# Designing a minibinder for BLOC-1 subunit 7

How do you cover a long, greasy surface that is studded with positive charges? That is the problem posed by biogenesis of lysosome-related organelles complex 1 subunit 7, whose helices present leucines and valines alongside arginines and other polar residues. A binder has to bury the hydrocarbon while leaving the polar groups with either a partner or access to water.

The target sequence: LAAGPAGPGSARDLFAEGLLEFLRPAVRQLDSHVHAVRVNLRELCRINEDQRVALDLDPYVKKLLNARRRVVLVNNILQNAQERLRRLNHSVAKETVRRKALLDSGGAYPQGSPSK

The starting design, a 65-residue minibinder with two helices: SEEGEPLSPETIEKMPDEIVEKNEEALEKLQEAAKEGDFDGMEEAASELIANAAEAKSIIDALLN

Here is the predicted structure of the unmutated complex.
């Protein structure tokens, strides 16, 4: 609900959930573009099988070029998200190492506030 | 198997379902890793999504050539 416990994974969980909500639509778009390629190719196959039409391929090529462009855009989004995830993963690893070092070397009672 | 340059109609027909299935699996891995705070698992799932997008682009490239 509101300010749930600020436990060690709390900020990580919020970031990970936001990243998932950001990526899910991008993946849905990728899936849609892949299906559009199939629809395009199904139509080409049916026309070729019919052999009744001097086929102008330009509309189908344009649809393939558009699908490729859109897939590239989704791939860029995914790569950017992965880079942001790598940066978060690095930050968490550094904090984990720092906390372990404090626990290992911090005397018996670290009850003193880490405030200053 | 396919001849390399032209994709067979059967392969083209099944390609979208295979990529969509891989994407669903990768999203499930991402969600599970996120719930567990497994950042290495999240990065692996993102890599799978990137590979799936690259595969889709590669297939379209082959169709255009």
């Amino acid at each position: 609900l509101a300010a749930g416990p600020a436990g060690p994974g709390s900020a990580r969980d919020l970031f990970a959930e936001g990243l998932l909500e950001f990526l899910r639509p991008a993946v849905r778009q990728l899936d849609s573009h892949v299906h559009a390629v199939r629809v395009n190719l199904r139509e080409l196959c049916r026309i070729n099988e019919d052999q009744r039409v001097a086929l102008d391929l330009d509309p189908y090529v344009k649809k393939l070029l558009n699908a490729r462009r859109r897939v590239v855009l989704v791939n860029n989004i995914l790569q950017n998200a992965q880079e942001r995830l790598r940066r978060l993963n690095h930050s968490v690893a550094k904090e984990t190492v720092r906390r372990k070092a404090l626990l290992d070397s911090g005397g018996a009672y670290p009850q003193g506030s880490p405030s200053k | 198997s396919e001849e390399g340059e032209p994709l067979s109609p059967e392969t083209i027909e099944k390609m979208p379902d295979e990529i969509v299935e891989k994407n669903e699996e990768a999203l499930e891995k991402l969600q599970e890793a996120a719930k567990e705070g497994d950042f290495d698992g999240m990065e692996e799932a993102a890599s799978e999504l990137i590979a799936n997008a690259a595969e889709a682009k590669s297939i379209i490239d082959a169709l255009l050539n």

Every rise, fall or tie described here is a computational estimate, and the structures are likewise computed rather than measured. Each mutant is compared with the parent sequence, meaning the best design so far. Residues spelled out in full belong to the binder, while three-letter names such as Arg68 belong to the target.

1. What happens on swapping alanine 46 to leucine, where the small methyl group rests against target Gln82? Predicted affinity is much higher, and this becomes the parent sequence. Leucine reaches Ala81 as well as Gln82, probably filling space that alanine leaves empty.

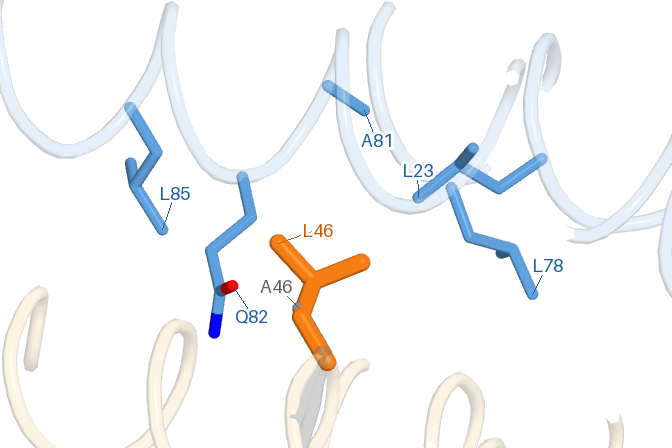
Alanine 46 to leucine, with the old side chain gray, the new one orange, and target residues including Ala81, Gln82 and Leu85 blue. Here and below, any dashes link polar atoms that lie close in one sampled model; a bond that most other predictions lack is treated as absent in the text.

2. Lysine 57 touches Val72, and aspartate 61 forms a salt bridge with Arg68. What comes of changing lysine 57 to tyrosine and aspartate 61 to leucine? Predicted affinity is lower. Tyrosine lies against Arg68 and Val72, but leucine only grazes Arg68, so the lost charge pair is a likely cost.

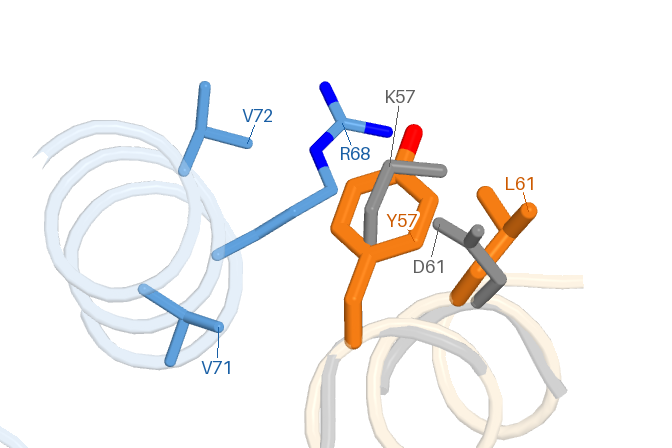
Lysine 57 to tyrosine and aspartate 61 to leucine, beside target Arg68, Val71 and Val72.

3. How about leucine 49 to phenylalanine, between Val27 and Leu78, together with aspartate 61 to serine, opposite Arg68? This mutant has much lower predicted affinity. Phenylalanine keeps the same neighbors and serine hydrogen-bonds to Arg68, but leucines 27 and 63 lose contacts. The ring may wedge the helices apart, compounding the missing salt bridge.

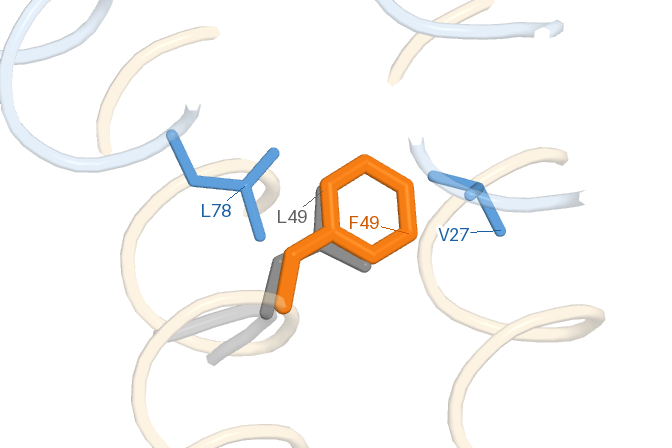
Leucine 49 to phenylalanine, with target Val27 and Leu78.

4. Glutamate 13 pairs with Arg42 and touches Arg38, while aspartate 61 pairs with Arg68. What follows from swapping glutamate 13 to tyrosine and aspartate 61 to tryptophan? Predicted affinity is far lower. Both rings lean on the arginines, and tyrosine hydrogen-bonds to Arg42, but this apparently cannot replace charge pairing.

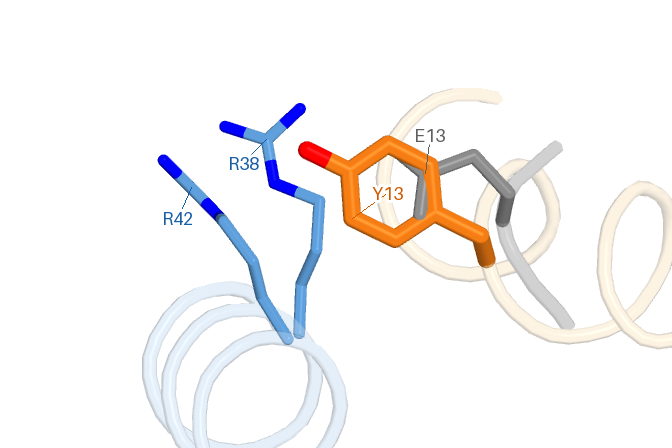
Glutamate 13 to tyrosine, with target Arg38 and Arg42.

5. Aspartate 17 pairs with Arg38, and phenylalanine 39 sits among Arg12, Leu85, Leu88 and Asn89. What if we change aspartate 17 to tyrosine and phenylalanine 39 to tyrosine? Predicted affinity is about the same, so the parent sequence stays. Tyrosine 17 hardly reaches the target, while tyrosine 39 touches Arg12 and hydrogen-bonds to the Asp13 backbone. The swaps may offset each other, or both may matter little.

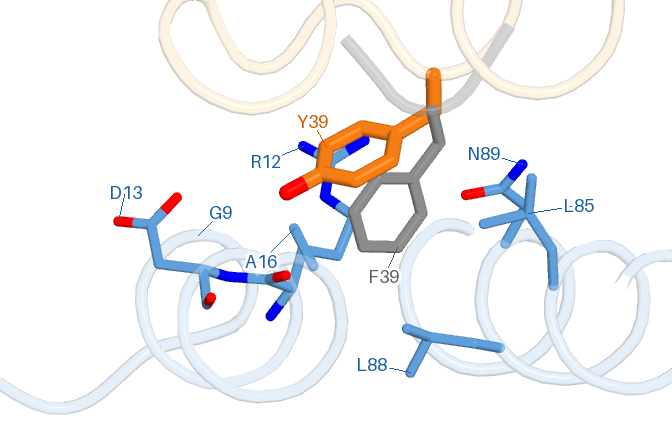
Phenylalanine 39 to tyrosine, near target Arg12, Asp13, Leu85 and Asn89.

6. Leucine 46 meets Ala81 and Gln82, and isoleucine 60 nestles among Val37, Leu64, Ala67 and Arg68. How do leucine 46 to serine and isoleucine 60 to methionine fare? Predicted affinity comes out lower. Serine loses Ala81, and methionine trades Val37 and Arg68 for Val34. Either swap could loosen the fit.

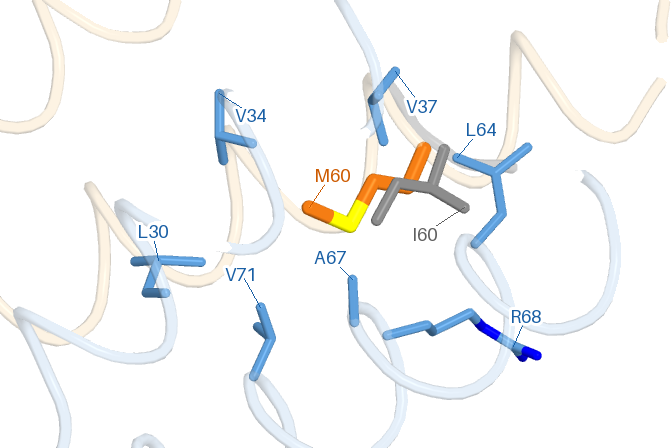
Isoleucine 60 to methionine, among target Val34, Val37, Leu64 and Ala67.

7. What does aspartate 61 to proline do on its own, at the salt bridge to Arg68? It lowers predicted affinity. Proline still touches the arginine, but it has no charge to offer and may also distort the helix.

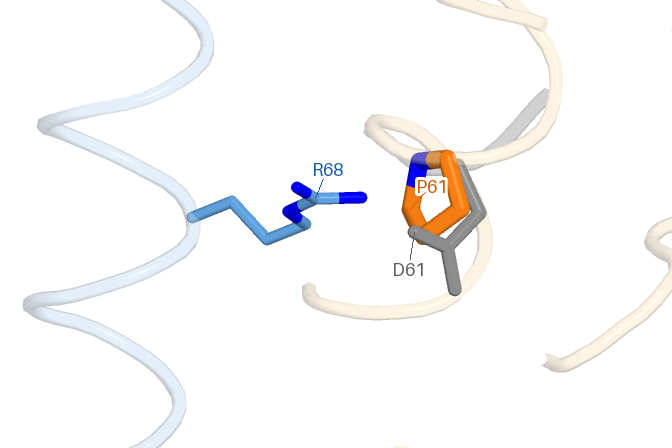
Aspartate 61 to proline, next to target Arg68.

8. Isoleucine 50 lies against Leu78, Gln79 and Gln82, so what is the effect of isoleucine 50 to aspartate? Predicted affinity is much lower, and the binder can no longer be placed reliably on the target. Burying a charge in place of hydrocarbon is probably too costly.

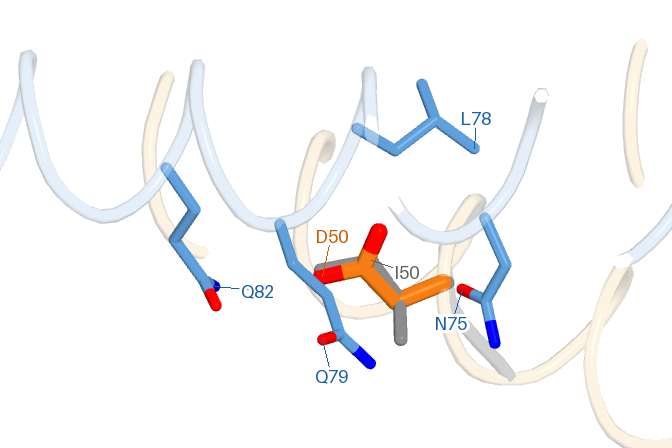
Isoleucine 50 to aspartate, overlaid on the earlier design's pose, with target Asn75, Leu78, Gln79 and Gln82.

9. Glutamate 43 contacts Gln82 and pairs with Arg86, while leucine 63 touches Leu41 and Leu64. Where do glutamate 43 to glutamine and leucine 63 to phenylalanine lead? To higher predicted affinity, and both swaps are carried forward. Glutamine exchanges the salt bridge for further hydrogen bonding with Gln82, and phenylalanine extends to Leu44. This mutant alone cannot separate their effects.

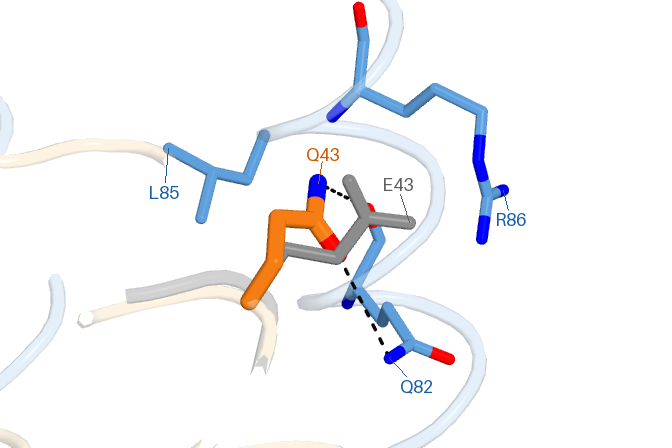
Glutamate 43 to glutamine, with target Gln82, Leu85 and Arg86.

10. What happens on reverting glutamine 43 to glutamate, given the amide's contacts with Gln82 and Leu85? Predicted affinity is essentially unchanged, and the parent sequence keeps glutamine. The Arg86 salt bridge returns, so the two polar arrangements seem interchangeable. That points to phenylalanine 63 as the source of the previous gain.

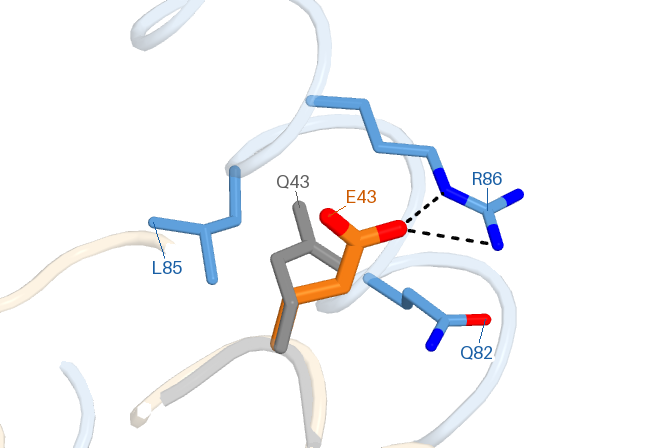
Glutamine 43 to glutamate, with target Gln82, Leu85 and Arg86.

11. Phenylalanine 39 now touches Arg12, Leu85 and Asn89, and the binder's leucine 64 meets target Leu64, Leu65 and Arg68. What about phenylalanine 39 to proline with leucine 64 to valine? Predicted affinity is higher, and both join the parent sequence. Proline retains only Asn89 and valine lets go of Arg68, but leucine 27 gains Leu20 and alanine 34 gains Phe15. Smaller side chains may let the binder settle differently, and proline often suits the start of a helix.

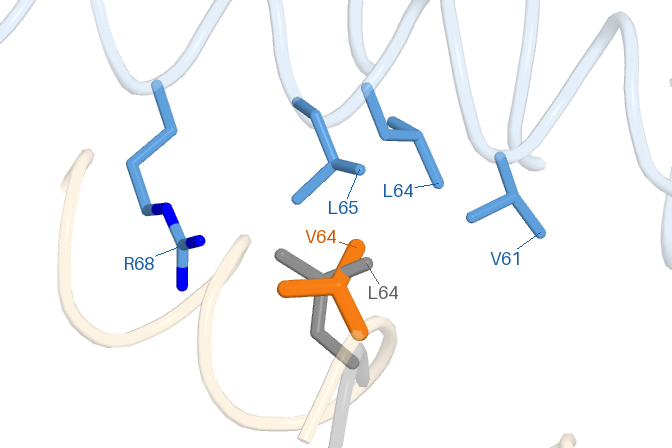
Leucine 64 to valine, facing target Val61, Leu64, Leu65 and Arg68.

12. How does the binder respond to isoleucine 19 to tyrosine, beside Val34, plus isoleucine 50 to threonine, against Leu78, Gln79 and Gln82? Its predicted affinity is far lower, and no trustworthy bound structure emerges. As in mutant 8, polarity at position 50 is a plausible cause, though tyrosine may contribute.

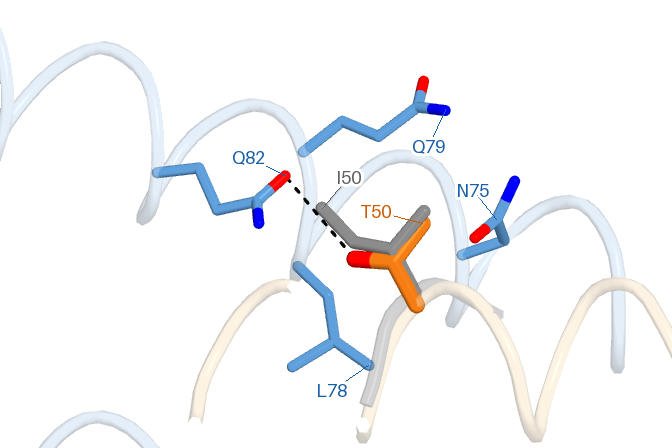
Isoleucine 50 to threonine, with target Asn75, Leu78, Gln79 and Gln82.

13. Glutamate 13 engages Arg38 and Arg42, and glutamine 31 rests on Leu20. What results from glutamate 13 to methionine and glutamine 31 to isoleucine? The pair lowers predicted affinity. Isoleucine stays on Leu20 and methionine spreads over Arg38, Leu41 and Arg42, which probably fails to repay the lost salt bridge.

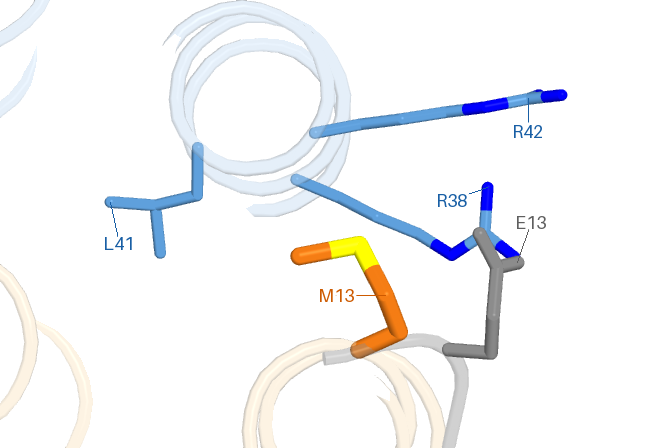
Glutamate 13 to methionine, alongside target Arg38, Leu41 and Arg42.

14. And glutamate 13 to leucine, at those same arginines, combined with valine 20 to lysine, where valine touches Asp31 and His35? Predicted affinity is again lower. Leucine contacts both arginines without a salt bridge, and lysine keeps Asp31 but loses His35. Either loss could be responsible.

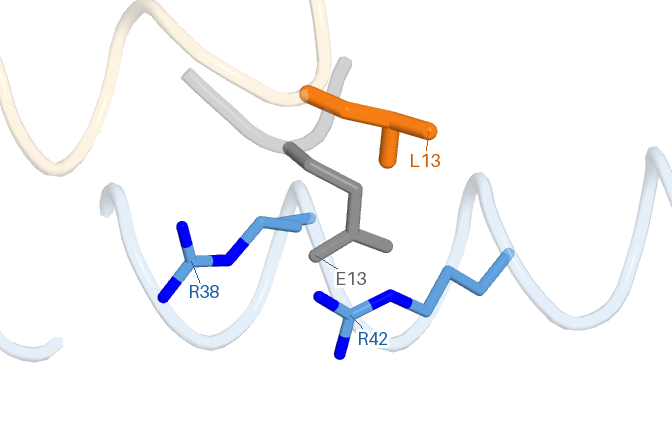
Glutamate 13 to leucine, with target Arg38 and Arg42.

15. Lysine 35 only brushes Arg12, Asp13 and Ala16, whereas aspartate 61 pairs with Arg68. What do lysine 35 to tyrosine and aspartate 61 to tryptophan bring? Much lower predicted affinity. Tyrosine finds no lasting contact, and tryptophan lies on Leu65 and Arg68, suggesting that bulk is a poor substitute for the acid.

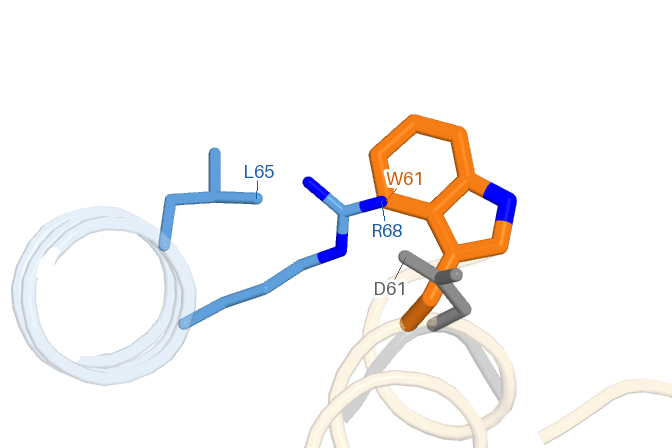
Aspartate 61 to tryptophan, with target Leu65 and Arg68.

16. What of glutamate 3 to tyrosine, in a loop with no stable target contact, and leucine 30 to glycine, where leucine meets Leu19 and Leu20? Predicted affinity ends up far lower. Tyrosine is also unengaged, and glycine scarcely reaches Leu20. Glycine probably both leaves a hole and weakens the first helix.

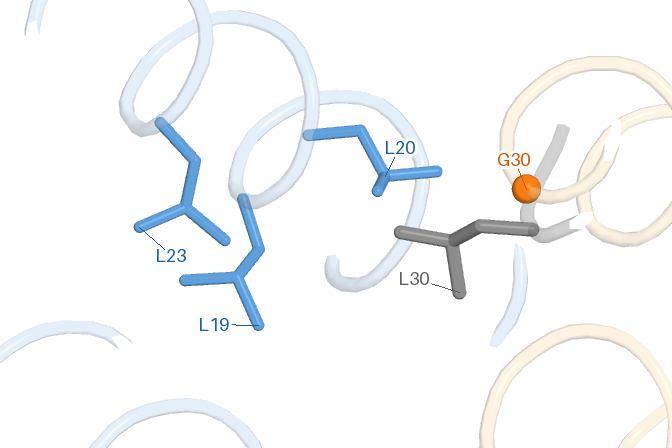
Leucine 30 to glycine, near target Leu19, Leu20 and Leu23.

17. Glutamate 13 pairs with Arg42, and the terminal asparagine 65 hydrogen-bonds to Arg68. How do glutamate 13 to lysine and asparagine 65 to aspartate compare? Together they give lower predicted affinity. Aspartate gains a salt bridge to Arg68, but lysine makes no consistent contact, presumably because Arg38 and Arg42 repel it.

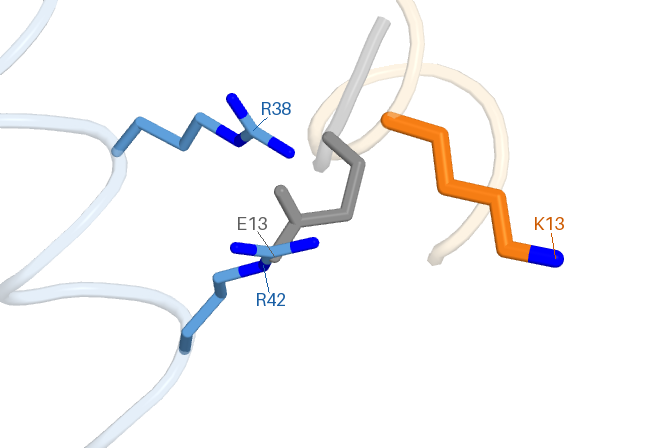
Glutamate 13 to lysine, with target Arg38 and Arg42.

18. What if aspartate 17 to tyrosine, at the Arg38 salt bridge, accompanies isoleucine 60 to methionine, among Val37, Leu64, Ala67 and Arg68? Predicted affinity is much lower. Tyrosine disengages, and glutamate 13 loses its backbone hydrogen bond to Arg38. Methionine keeps those neighbors and adds Val71. Since mutant 5 tolerates tyrosine 17, the contacts do not readily explain so large a drop.

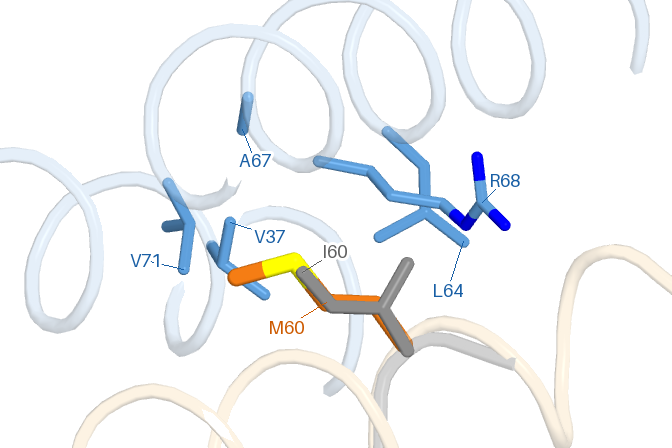
Isoleucine 60 to methionine, among target Val37, Leu64, Ala67, Arg68 and Val71.

19. Alanine 34 sits against Phe15 and Ala16, and aspartate 61 still pairs with Arg68. What happens with alanine 34 to isoleucine and aspartate 61 to tryptophan? The result is far lower predicted affinity. Isoleucine meets Ala16, Glu17 and Leu20, while leucines 27 and 30 lose contacts, hinting at crowding. Tryptophan touches Arg68 but cannot pair with its charge.

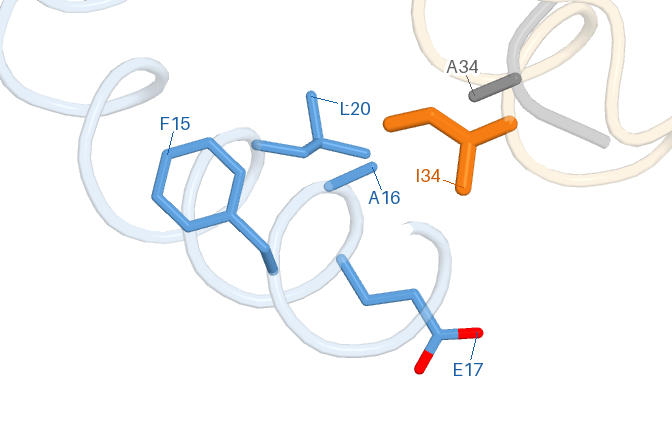
Alanine 34 to isoleucine, with target Phe15, Ala16, Glu17 and Leu20.

The best design overall is mutant 11, with much higher predicted affinity than the start. It carries phenylalanine 39 to proline, glutamate 43 to glutamine, alanine 46 to leucine, leucine 63 to phenylalanine and leucine 64 to valine.

Its sequence: SEEGEPLSPETIEKMPDEIVEKNEEALEKLQEAAKEGDPDGMQEALSELIANAAEAKSIIDAFVN

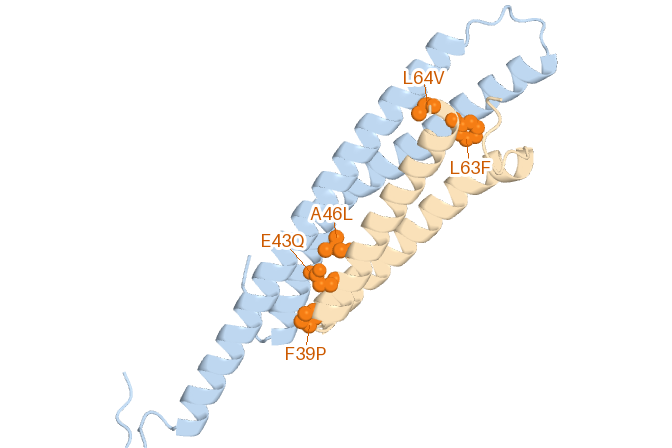
The final complex, with the target pale blue, the binder pale orange, and side chains that differ from the start as orange spheres.

So what does this target want? The predictions favor a well-fitted hydrophobic strip on the binder: leucine 46 against Gln82 and Leu85, isoleucine 50 against Leu78, and phenylalanine 63 by Leu41. Leucine 30, alanine 34, leucine 49 and isoleucine 60 also look worth keeping, although that evidence comes from paired swaps. Proline 39 and valine 64 are favored as a pair, and position 43 accepts glutamine or glutamate.

Around that strip, the predictions favor acids facing arginines, especially glutamate 13 at Arg42 and aspartate 61 at Arg68. Every mutant that replaces either has lower predicted affinity. They also argue against a polar residue at binder position 50 and, less directly, against glycine at 30, methionine at 60 and extra bulk at 34 or 49.